The target is profilin from the PACMAD clade of grasses.

Target sequence: MSWQTYVDEHLLCAIDGQRLTAAAILGHDGAVWAQSDAFPQVKPEEISAIMNDFSEPGSLAPTGLYLGGTKYMVIQGEPGAVIRGKKGPGGVTIMKTNLSIIIGIYEEPMTPGQCNMVVERLGDYLVEQGF

Starting binder sequence: RNYAREPGELPELDFLVLKRRYRRAGLTSPEAFRPFFREFLEELYGPDFAAEQFRRYPGFYRELWRRFQ

Modelled complex:
């Protein structure tokens, strides 16, 4: 299964009739393994800051989580494993795997819980497979 | 397919994420697990699916609870 297939079929799939707005799988260094058409062009410093928060949980909270220049307020995540952000009617879930990070971006009517489910379900599977 | 007639056929991806969330939730009884599992199904498949799952397979959450111990 290609990395693009994971994005197209497992991140952009509907759950209870709702879909992520954008999604991607990146290496820890920020290299794009696959992304949806609507996924923003992320900056190297944004990815470095995300990876630093996985290593030092809480480091993003004072400054915010940025993706493609868009700022998200950091909300309750799972230290070392999951970072979550909120911006108005939307938000983002980022899950770290052994070799990658999985990013899902949503907007209403999709809920934060549905976004978490889609991203974390694939992330837990990839971790189980060694990725 | 959990709404299918065969208990224990939670898809692997669903099972893995449920297991990780269960381990982080700190639940101490199957009675506490029951609403946790219902909310999980509601998020993933909607409230009608969750209700039908509990109607058809009322003991399945206890089986999952045992498997997670």
């Amino acid at each position: 299964m290609s990395w693009q297939t994971y994005v197209d079929e497992h991140l952009l799939c509907a759950i209870d009739g709702q879909r992520l707005t954008a999604a991607a799988i990146l290496g820890h260094d920020g290299a794009v393994w696959a992304q949806s058409d609507a996924f923003p062009q992320v900056k190297p410093e944004e990815i470095s800051a995300i990876m630093n928060d996985f290593s030092e949980p809480g480091s993003l909270a004072p400054t915010g989580l940025y993706l493609g220049g868009t700022k998200y307020m950091v909300i309750q995540g799972e230290p070392g494993a999951v970072i979550r952000g909120k911006k108005g009617p939307g938000g983002v879930t980022i899950m770290k795997t052994n070799l990658s990070i999985i990013i899902g971006i949503y907007e209403e009517p999709m809920t934060p819980g549905q976004c978490n489910m889609v991203v974390e379900r694939l992330g837990d599977y990839l971790v189980e497979q060694g990725f | 397919r959990n709404y299918a007639r065969e208990p224990g056929e939670l898809p692997e991806l669903d099972f893995l994420v449920l297991k990780r969330r269960y381990r982080r939730a700190g639940l101490t009884s199957p009675e506490a697990f029951r609403p946790f599992f219902r909310e999980f199904l509601e998020e993933l498949y909607g409230p009608d699916f969750a209700a039908e799952q509990f109607r058809r397979y009322p003991g399945f959450y206890r089986e999952l609870w045992r498997r997670f111990q």

All structures and effects on binding described here are predicted by computation, and none has been measured.

## Design 1: positions 13 and 17

Changing binder Leu13 to Phe and Val17 to Tyr ranks lower than the starting binder, which remains the parent. In the parent's first helix, Leu13 rests against target His10, Arg121 and Tyr125, and Val17 against target Met117, Glu120 and Arg121. The variant has no reliable binding pose. Aromatic rings may be too bulky here, though neither edit is tested alone.

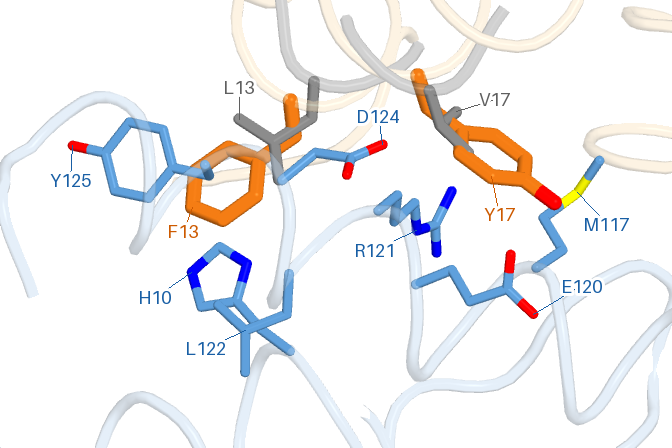
Binder Leu13 to Phe and Val17 to Tyr, with old side chains gray, new ones orange, and target residues including His10, Met117, Arg121 and Tyr125 blue. The close-ups each come from a single predicted structure, whose polar contacts are dashed; the text follows the consensus of the predictions, so the two can differ.

## Design 2: positions 4, 13 and 44

With binder Ala4 to Phe, Leu13 to Lys and Leu44 to Phe, predicted affinity falls. The parent's Ala4 lies in a loop without lasting target contact, while Leu44, in the second helix, touches target Met117. The new complex is uncertain. Lys13 would bring a positive charge near target Arg121, a plausible cost that cannot be separated from the other edits.

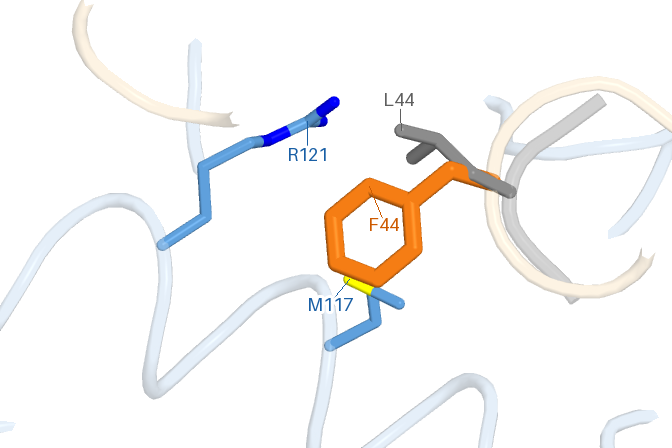
Binder Leu44 to Phe, overlaid on the parent's pose beside target Met117 and Arg121.

## Design 3: positions 13 and 44

Binder Leu13 to Trp with Leu44 to Arg is disfavored by the calculation. Both leucines provide nonpolar contact in the parent, and no dependable pose emerges without them. Tryptophan may crowd target Arg121 and Tyr125, and charged arginine may be a poor partner for target Met117.

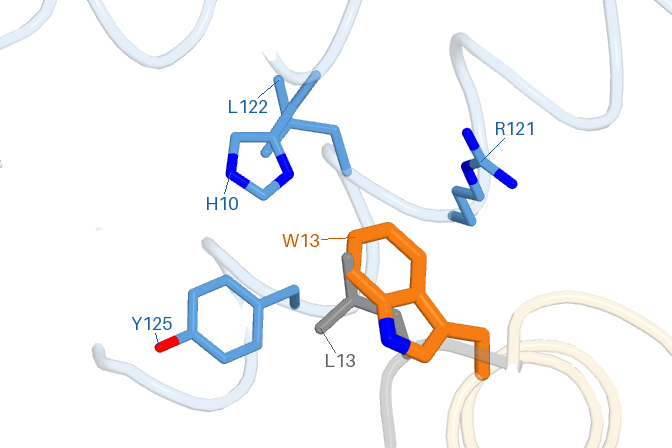
Binder Leu13 to Trp among target His10, Arg121, Leu122 and Tyr125.

## Design 4: positions 20 and 40

The binder edits Arg20 to Glu and Phe40 to Met lower predicted affinity. The parent's Arg20 forms salt bridges from the first helix to target Glu78, Glu120 and Asp124, while Phe40 in the second helix leans on target Met117. The variant cannot be placed with confidence. Repulsion between Glu20 and that acidic cluster is a likely reason, although losing the ring may also matter.

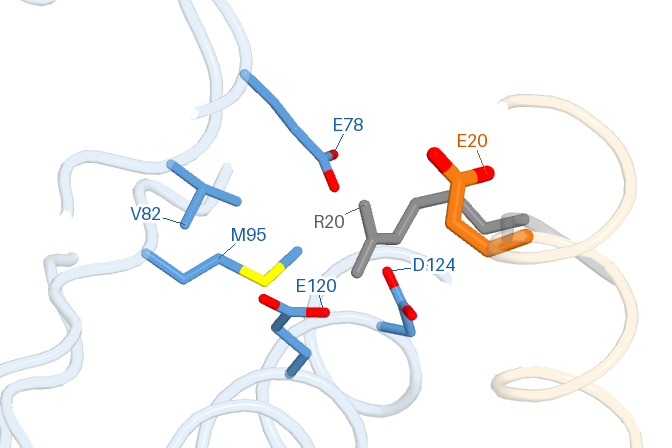
Binder Arg20 to Glu, overlaid on the parent's pose near target Glu78, Glu120 and Asp124.

## Design 5: positions 13, 20 and 24

This design combines binder Leu13 to Ile, Arg20 to Met and Arg24 to Asn, and ranks lower. In the parent, Arg24 sits one helical turn beyond Arg20 and also pairs with target Glu78. The new contacts are unresolved, but neutral side chains cannot keep either arginine's salt bridges. Isoleucine's different branching could add to the loss.

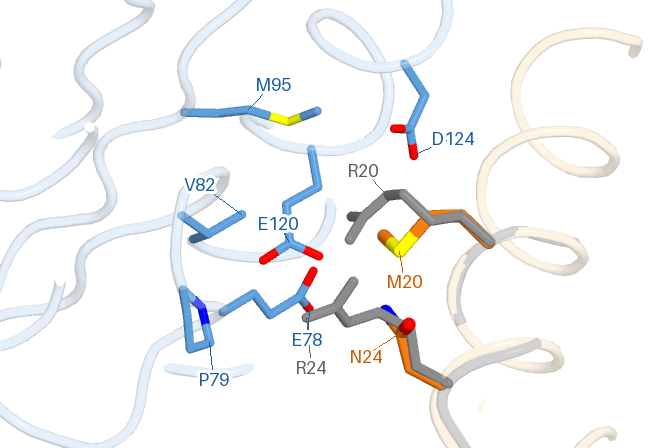
Binder Arg20 to Met and Arg24 to Asn, overlaid on the parent's pose near target Glu78, Pro79, Glu120 and Asp124.

## Design 6: positions 12 and 16

After binder Glu12 to Arg and Leu16 to His, predicted affinity falls. On the parent's first helix, Glu12 only grazes target Tyr125, whereas Leu16 lies against target Tyr125 and Glu128. Replacing that leucine with a polar ring seems the likelier cost, but the edits come together and yield no trustworthy pose.

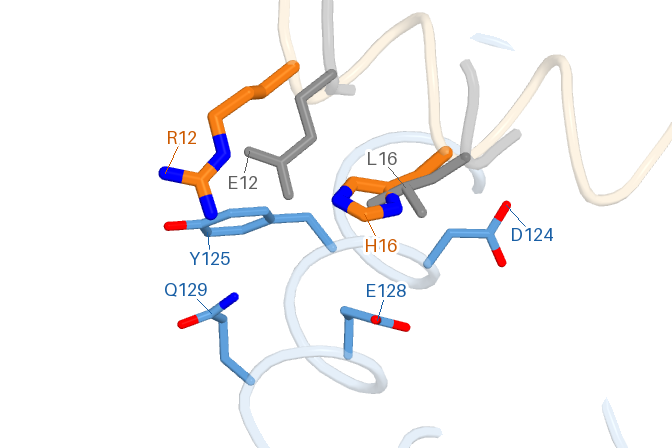
Binder Glu12 to Arg and Leu16 to His beside target Asp124, Tyr125, Glu128 and Gln129.

## Design 7: positions 21 and 40

Binder Arg21 to Lys with Phe40 to Tyr ranks lower. Both original residues touch target Met117, and Arg21 also forms a salt bridge with target Glu120. Although the edits are conservative, the pose becomes uncertain. Lysine keeps the charge but lacks arginine's broad hydrogen-bonding group, and tyrosine adds a hydroxyl near a nonpolar contact. Either could matter.

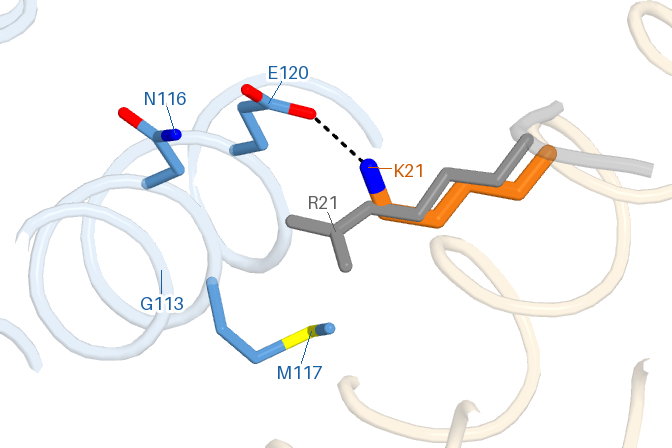
Binder Arg21 to Lys near target Gly113, Asn116, Met117 and Glu120.

## Design 8: positions 13 and 21

Pairing binder Leu13 to Lys with Arg21 to Lys is disfavored. The calculation finds no convincing pose, so it is unclear whether the contacts with target Tyr125 and Glu120 survive. Each edit has appeared in another lower-ranking design, which casts suspicion on both without isolating either.

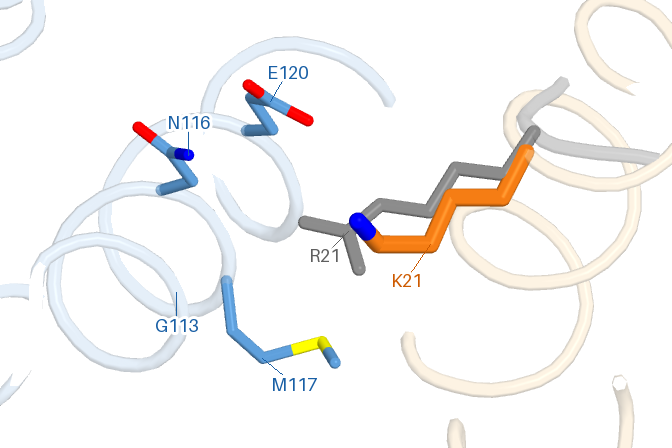
Binder Arg21 to Lys, overlaid on the parent's pose by target Asn116, Met117 and Glu120.

## Design 9: positions 16 and 43

With binder Leu16 to Ala and Glu43 to Arg, the design ranks lower, and the starting binder is still the parent. Alanine probably cannot reach as far as leucine toward target Tyr125 and Glu128. The other edit reverses a charge where the second helix meets target Gly113 and Met117. Without a reliable pose, both explanations remain tentative.

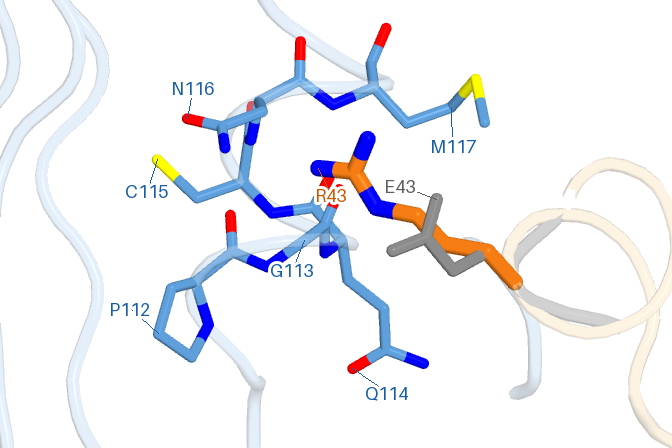
Binder Glu43 to Arg, overlaid on the parent's pose near target Gly113, Asn116 and Met117.

## Design 10: positions 14 and 47

Binder Asp14 to Val and Pro47 to Lys raise predicted affinity, and this design becomes the parent. Position 14 trades a salt bridge with target Arg121 for nonpolar contact with target Met117. Position 47, in the third helix, has no lasting target contact before or after.

The binder also shifts. Its Leu16 reaches target Asp124, its Arg20 meets target Met95, and its Arg21 leaves target Met117 and gains a salt bridge with target Glu78. The benefit may come from this reseating as much as from the valine's own contact.

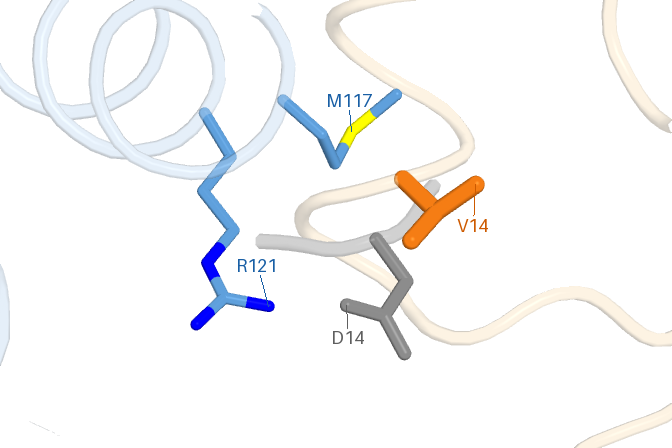
Binder Asp14 to Val beside target Met117 and Arg121.

## Design 11: position 44

On its own, binder Leu44 to Phe ranks higher and is carried forward. Both side chains touch target Met117, but the broader ring probably covers it better, as aromatic rings often pair well with methionine sulfur. The loss in design 2 may therefore reflect the accompanying edits or the different parent.

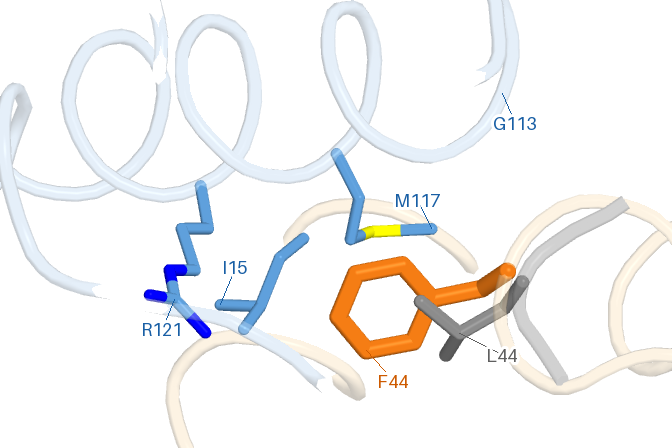
Binder Leu44 to Phe with target Ile15, Gly113, Met117 and Arg121.

## Design 12: position 47

Returning binder Lys47 to Pro leaves predicted affinity about the same, so the parent keeps its lysine. Neither residue makes steady contact with the target. This indifference suggests that Val14 accounts for the gain in design 10.

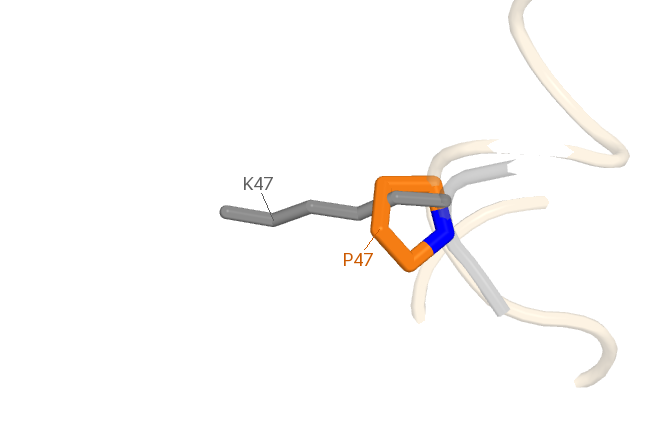
Binder Lys47 to Pro, with no target residue close enough to draw.

## Design 13: positions 39 and 47

Binder Glu39 to Ala together with Lys47 to Pro is favored, and both edits enter the parent. Since the proline alone makes little difference, Ala39 is the likelier cause. Neither position holds a target contact, so the interface does not explain the gain. Alanine might stabilize the second helix.

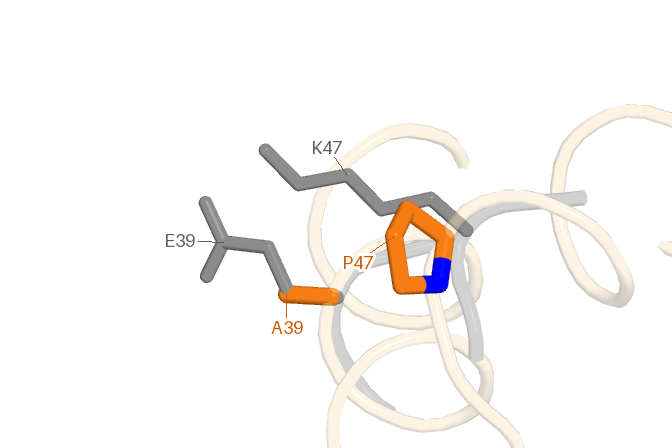
Binder Glu39 to Ala and Lys47 to Pro, with no target residue within drawing range.

## Design 14: position 16

When binder Leu16 changes to Tyr, predicted affinity falls sharply. The parent's leucine fits against target Asp124, Tyr125 and Glu128, along one face of a helix. Tyrosine gives no credible pose, perhaps because its long, rigid ring cannot fit between the binder and target helices.

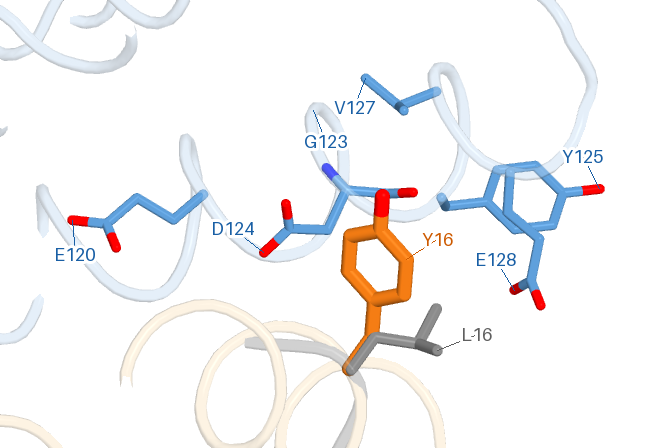
Binder Leu16 to Tyr, overlaid on the parent's pose against target Asp124, Tyr125 and Glu128.

## Design 15: positions 13, 16 and 21

Binder Leu13 to Arg, Leu16 to Val and Arg21 to Gly together rank far lower. The pose is unresolved, and each edit has a plausible cost. Arg13 would face the like charge of target Arg121, and Val16 would have less reach toward target Asp124. Gly21 gives up the salt bridges to target Glu78 and Glu120 and may loosen the helix.

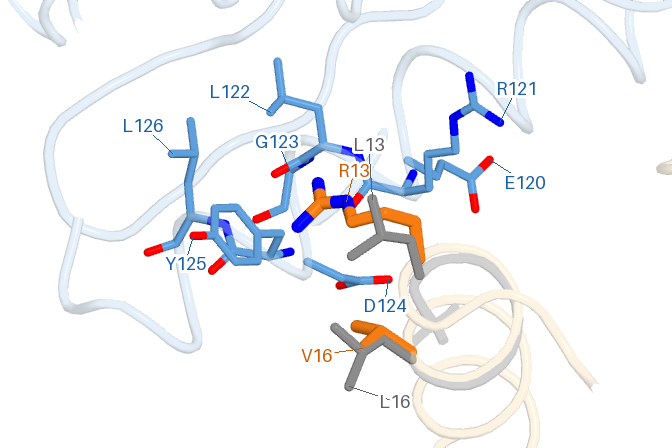
Binder Leu13 to Arg and Leu16 to Val, overlaid on the parent's pose near target Arg121, Asp124 and Tyr125.

## Design 16: position 16

Binder Leu16 to Val alone is strongly disfavored. It is enough to leave the pose uncertain, even though the side chain stays nonpolar. Valine is shorter, branches nearer the backbone and suits helices less well. Taken with the tyrosine result, this suggests that the surface around target Asp124 and Tyr125 calls for leucine's particular shape.

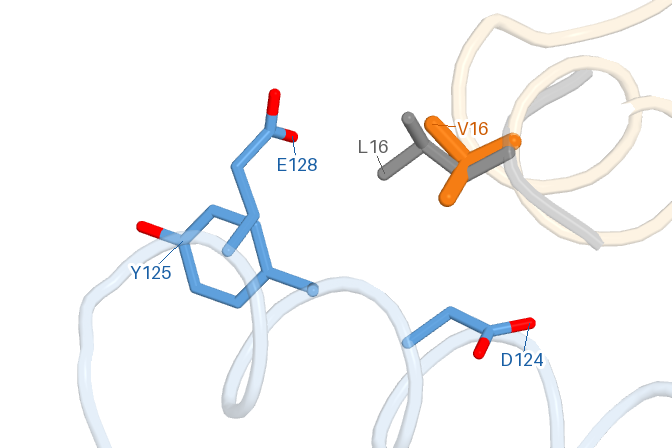
Binder Leu16 to Val, overlaid on the parent's pose beside target Asp124, Tyr125 and Glu128.

## Design 17: position 21

Changing binder Arg21 to Tyr ranks lower. The arginine bridges to target Glu78 and Glu120 despite the nearby positive charge of target Arg84. Tyrosine instead forms hydrogen bonds with target Arg84 and Glu120.

Nearby, binder Val17 gains contact with target Met117, and binder Phe44 with target Glu120. Binder Glu43 leaves target Gly113 and Asn116 for a salt bridge with Arg84, while binder Arg24 loses its hydrogen bond to the backbone of target Pro79. The new contacts apparently do not repay those lost, and the parent keeps Arg21.

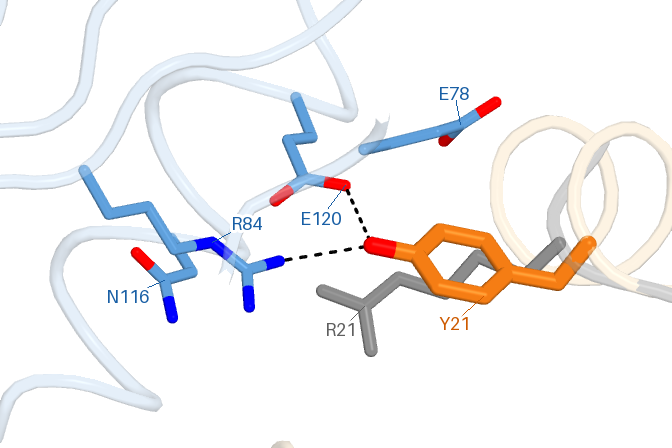
Binder Arg21 to Tyr among target Glu78, Arg84, Asn116 and Glu120.

## Design 18: positions 2, 4 and 30

With binder Asn2 to Glu, Ala4 to Phe and Pro30 to Val, predicted affinity rises, and all three are kept. Asn2, in the opening loop, only brushes target Arg121, and none of the new residues touches the target consistently. The contacts thus leave the gain unexplained. An effect on the binder's own fold is possible, but no single edit can take the credit.

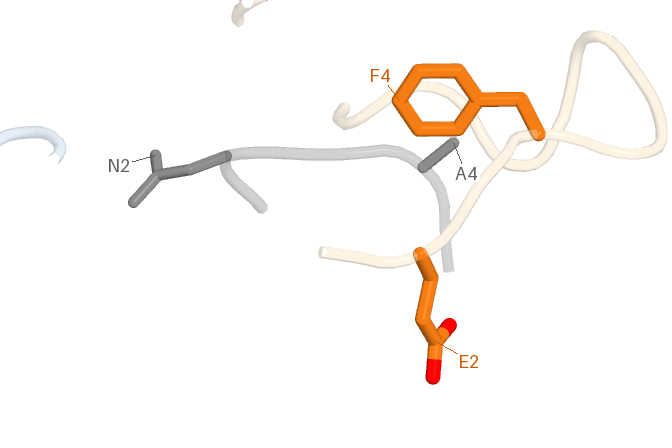
Binder Asn2 to Glu and Ala4 to Phe, with the old binder overlaid on the new pose and no target residue near enough to draw.

## Design 19: position 17

Binder Val17 to Phe ranks far lower and is not kept. The parent's valine sits against target Glu120 and Arg121, in the middle of the interface, and phenylalanine yields no reliable pose. A ring here probably forces the helices apart, which would also fit the result with Tyr17 in design 1.

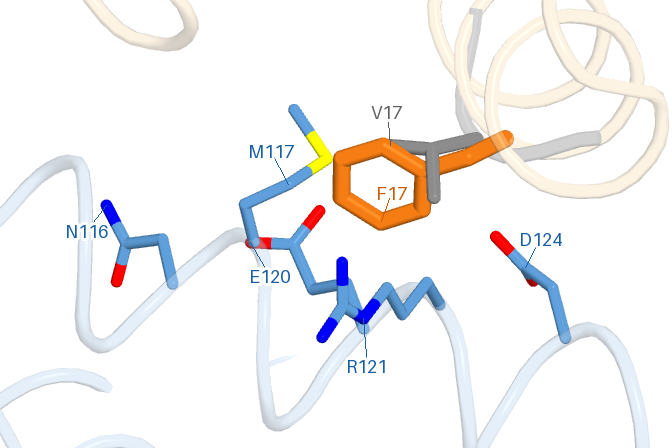
Binder Val17 to Phe, overlaid on the parent's pose near target Met117, Glu120 and Arg121.

## What the predictions favor

Design 18 is the best overall, ranking far higher than the start, with a confidently predicted interface. It differs from the starting binder by Asn2 to Glu, Ala4 to Phe, Asp14 to Val, Pro30 to Val, Glu39 to Ala and Leu44 to Phe.

Final binder sequence: REYFREPGELPELVFLVLKRRYRRAGLTSVEAFRPFFRAFLEEFYGPDFAAEQFRRYPGFYRELWRRFQ

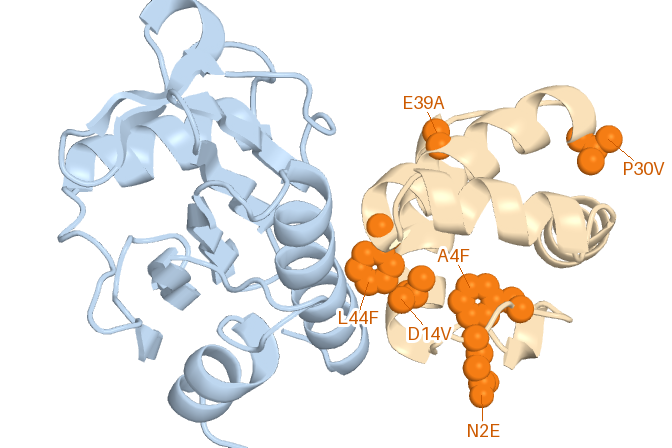
The whole final complex, with the target pale blue, the binder pale orange and side chains that differ from the start as orange spheres.

The predictions favor a first helix with compact nonpolar residues followed by arginines. Binder Leu13 lies against target Arg121 and Tyr125, binder Leu16 against target Asp124, and binder Val17 against target Glu120 and Arg121. Binder Arg20, Arg21 and Arg24 then share the acidic patch of target Glu78, Glu120 and Asp124. Outside the helix, binder Arg1 pairs with target Asp16, a contact no edit tests.

On the second helix, the calculation prefers Phe44 to leucine against target Met117, while binder Glu43 touches target Gly113 and hydrogen-bonds to target Asn116. Valine appears preferable to aspartate at binder position 14, possibly through how the binder sits, since it keeps no steady contact in the final model. Edits away from the interface can also raise predicted affinity.

The clearest things to avoid in the binder, each tested alone, are tyrosine or valine at 16, phenylalanine at 17 and, less severely, tyrosine at 21. On the weaker evidence of combined edits, the predictions also favor keeping aromatic and positively charged residues out of position 13, and retaining the arginines at 20 and 24.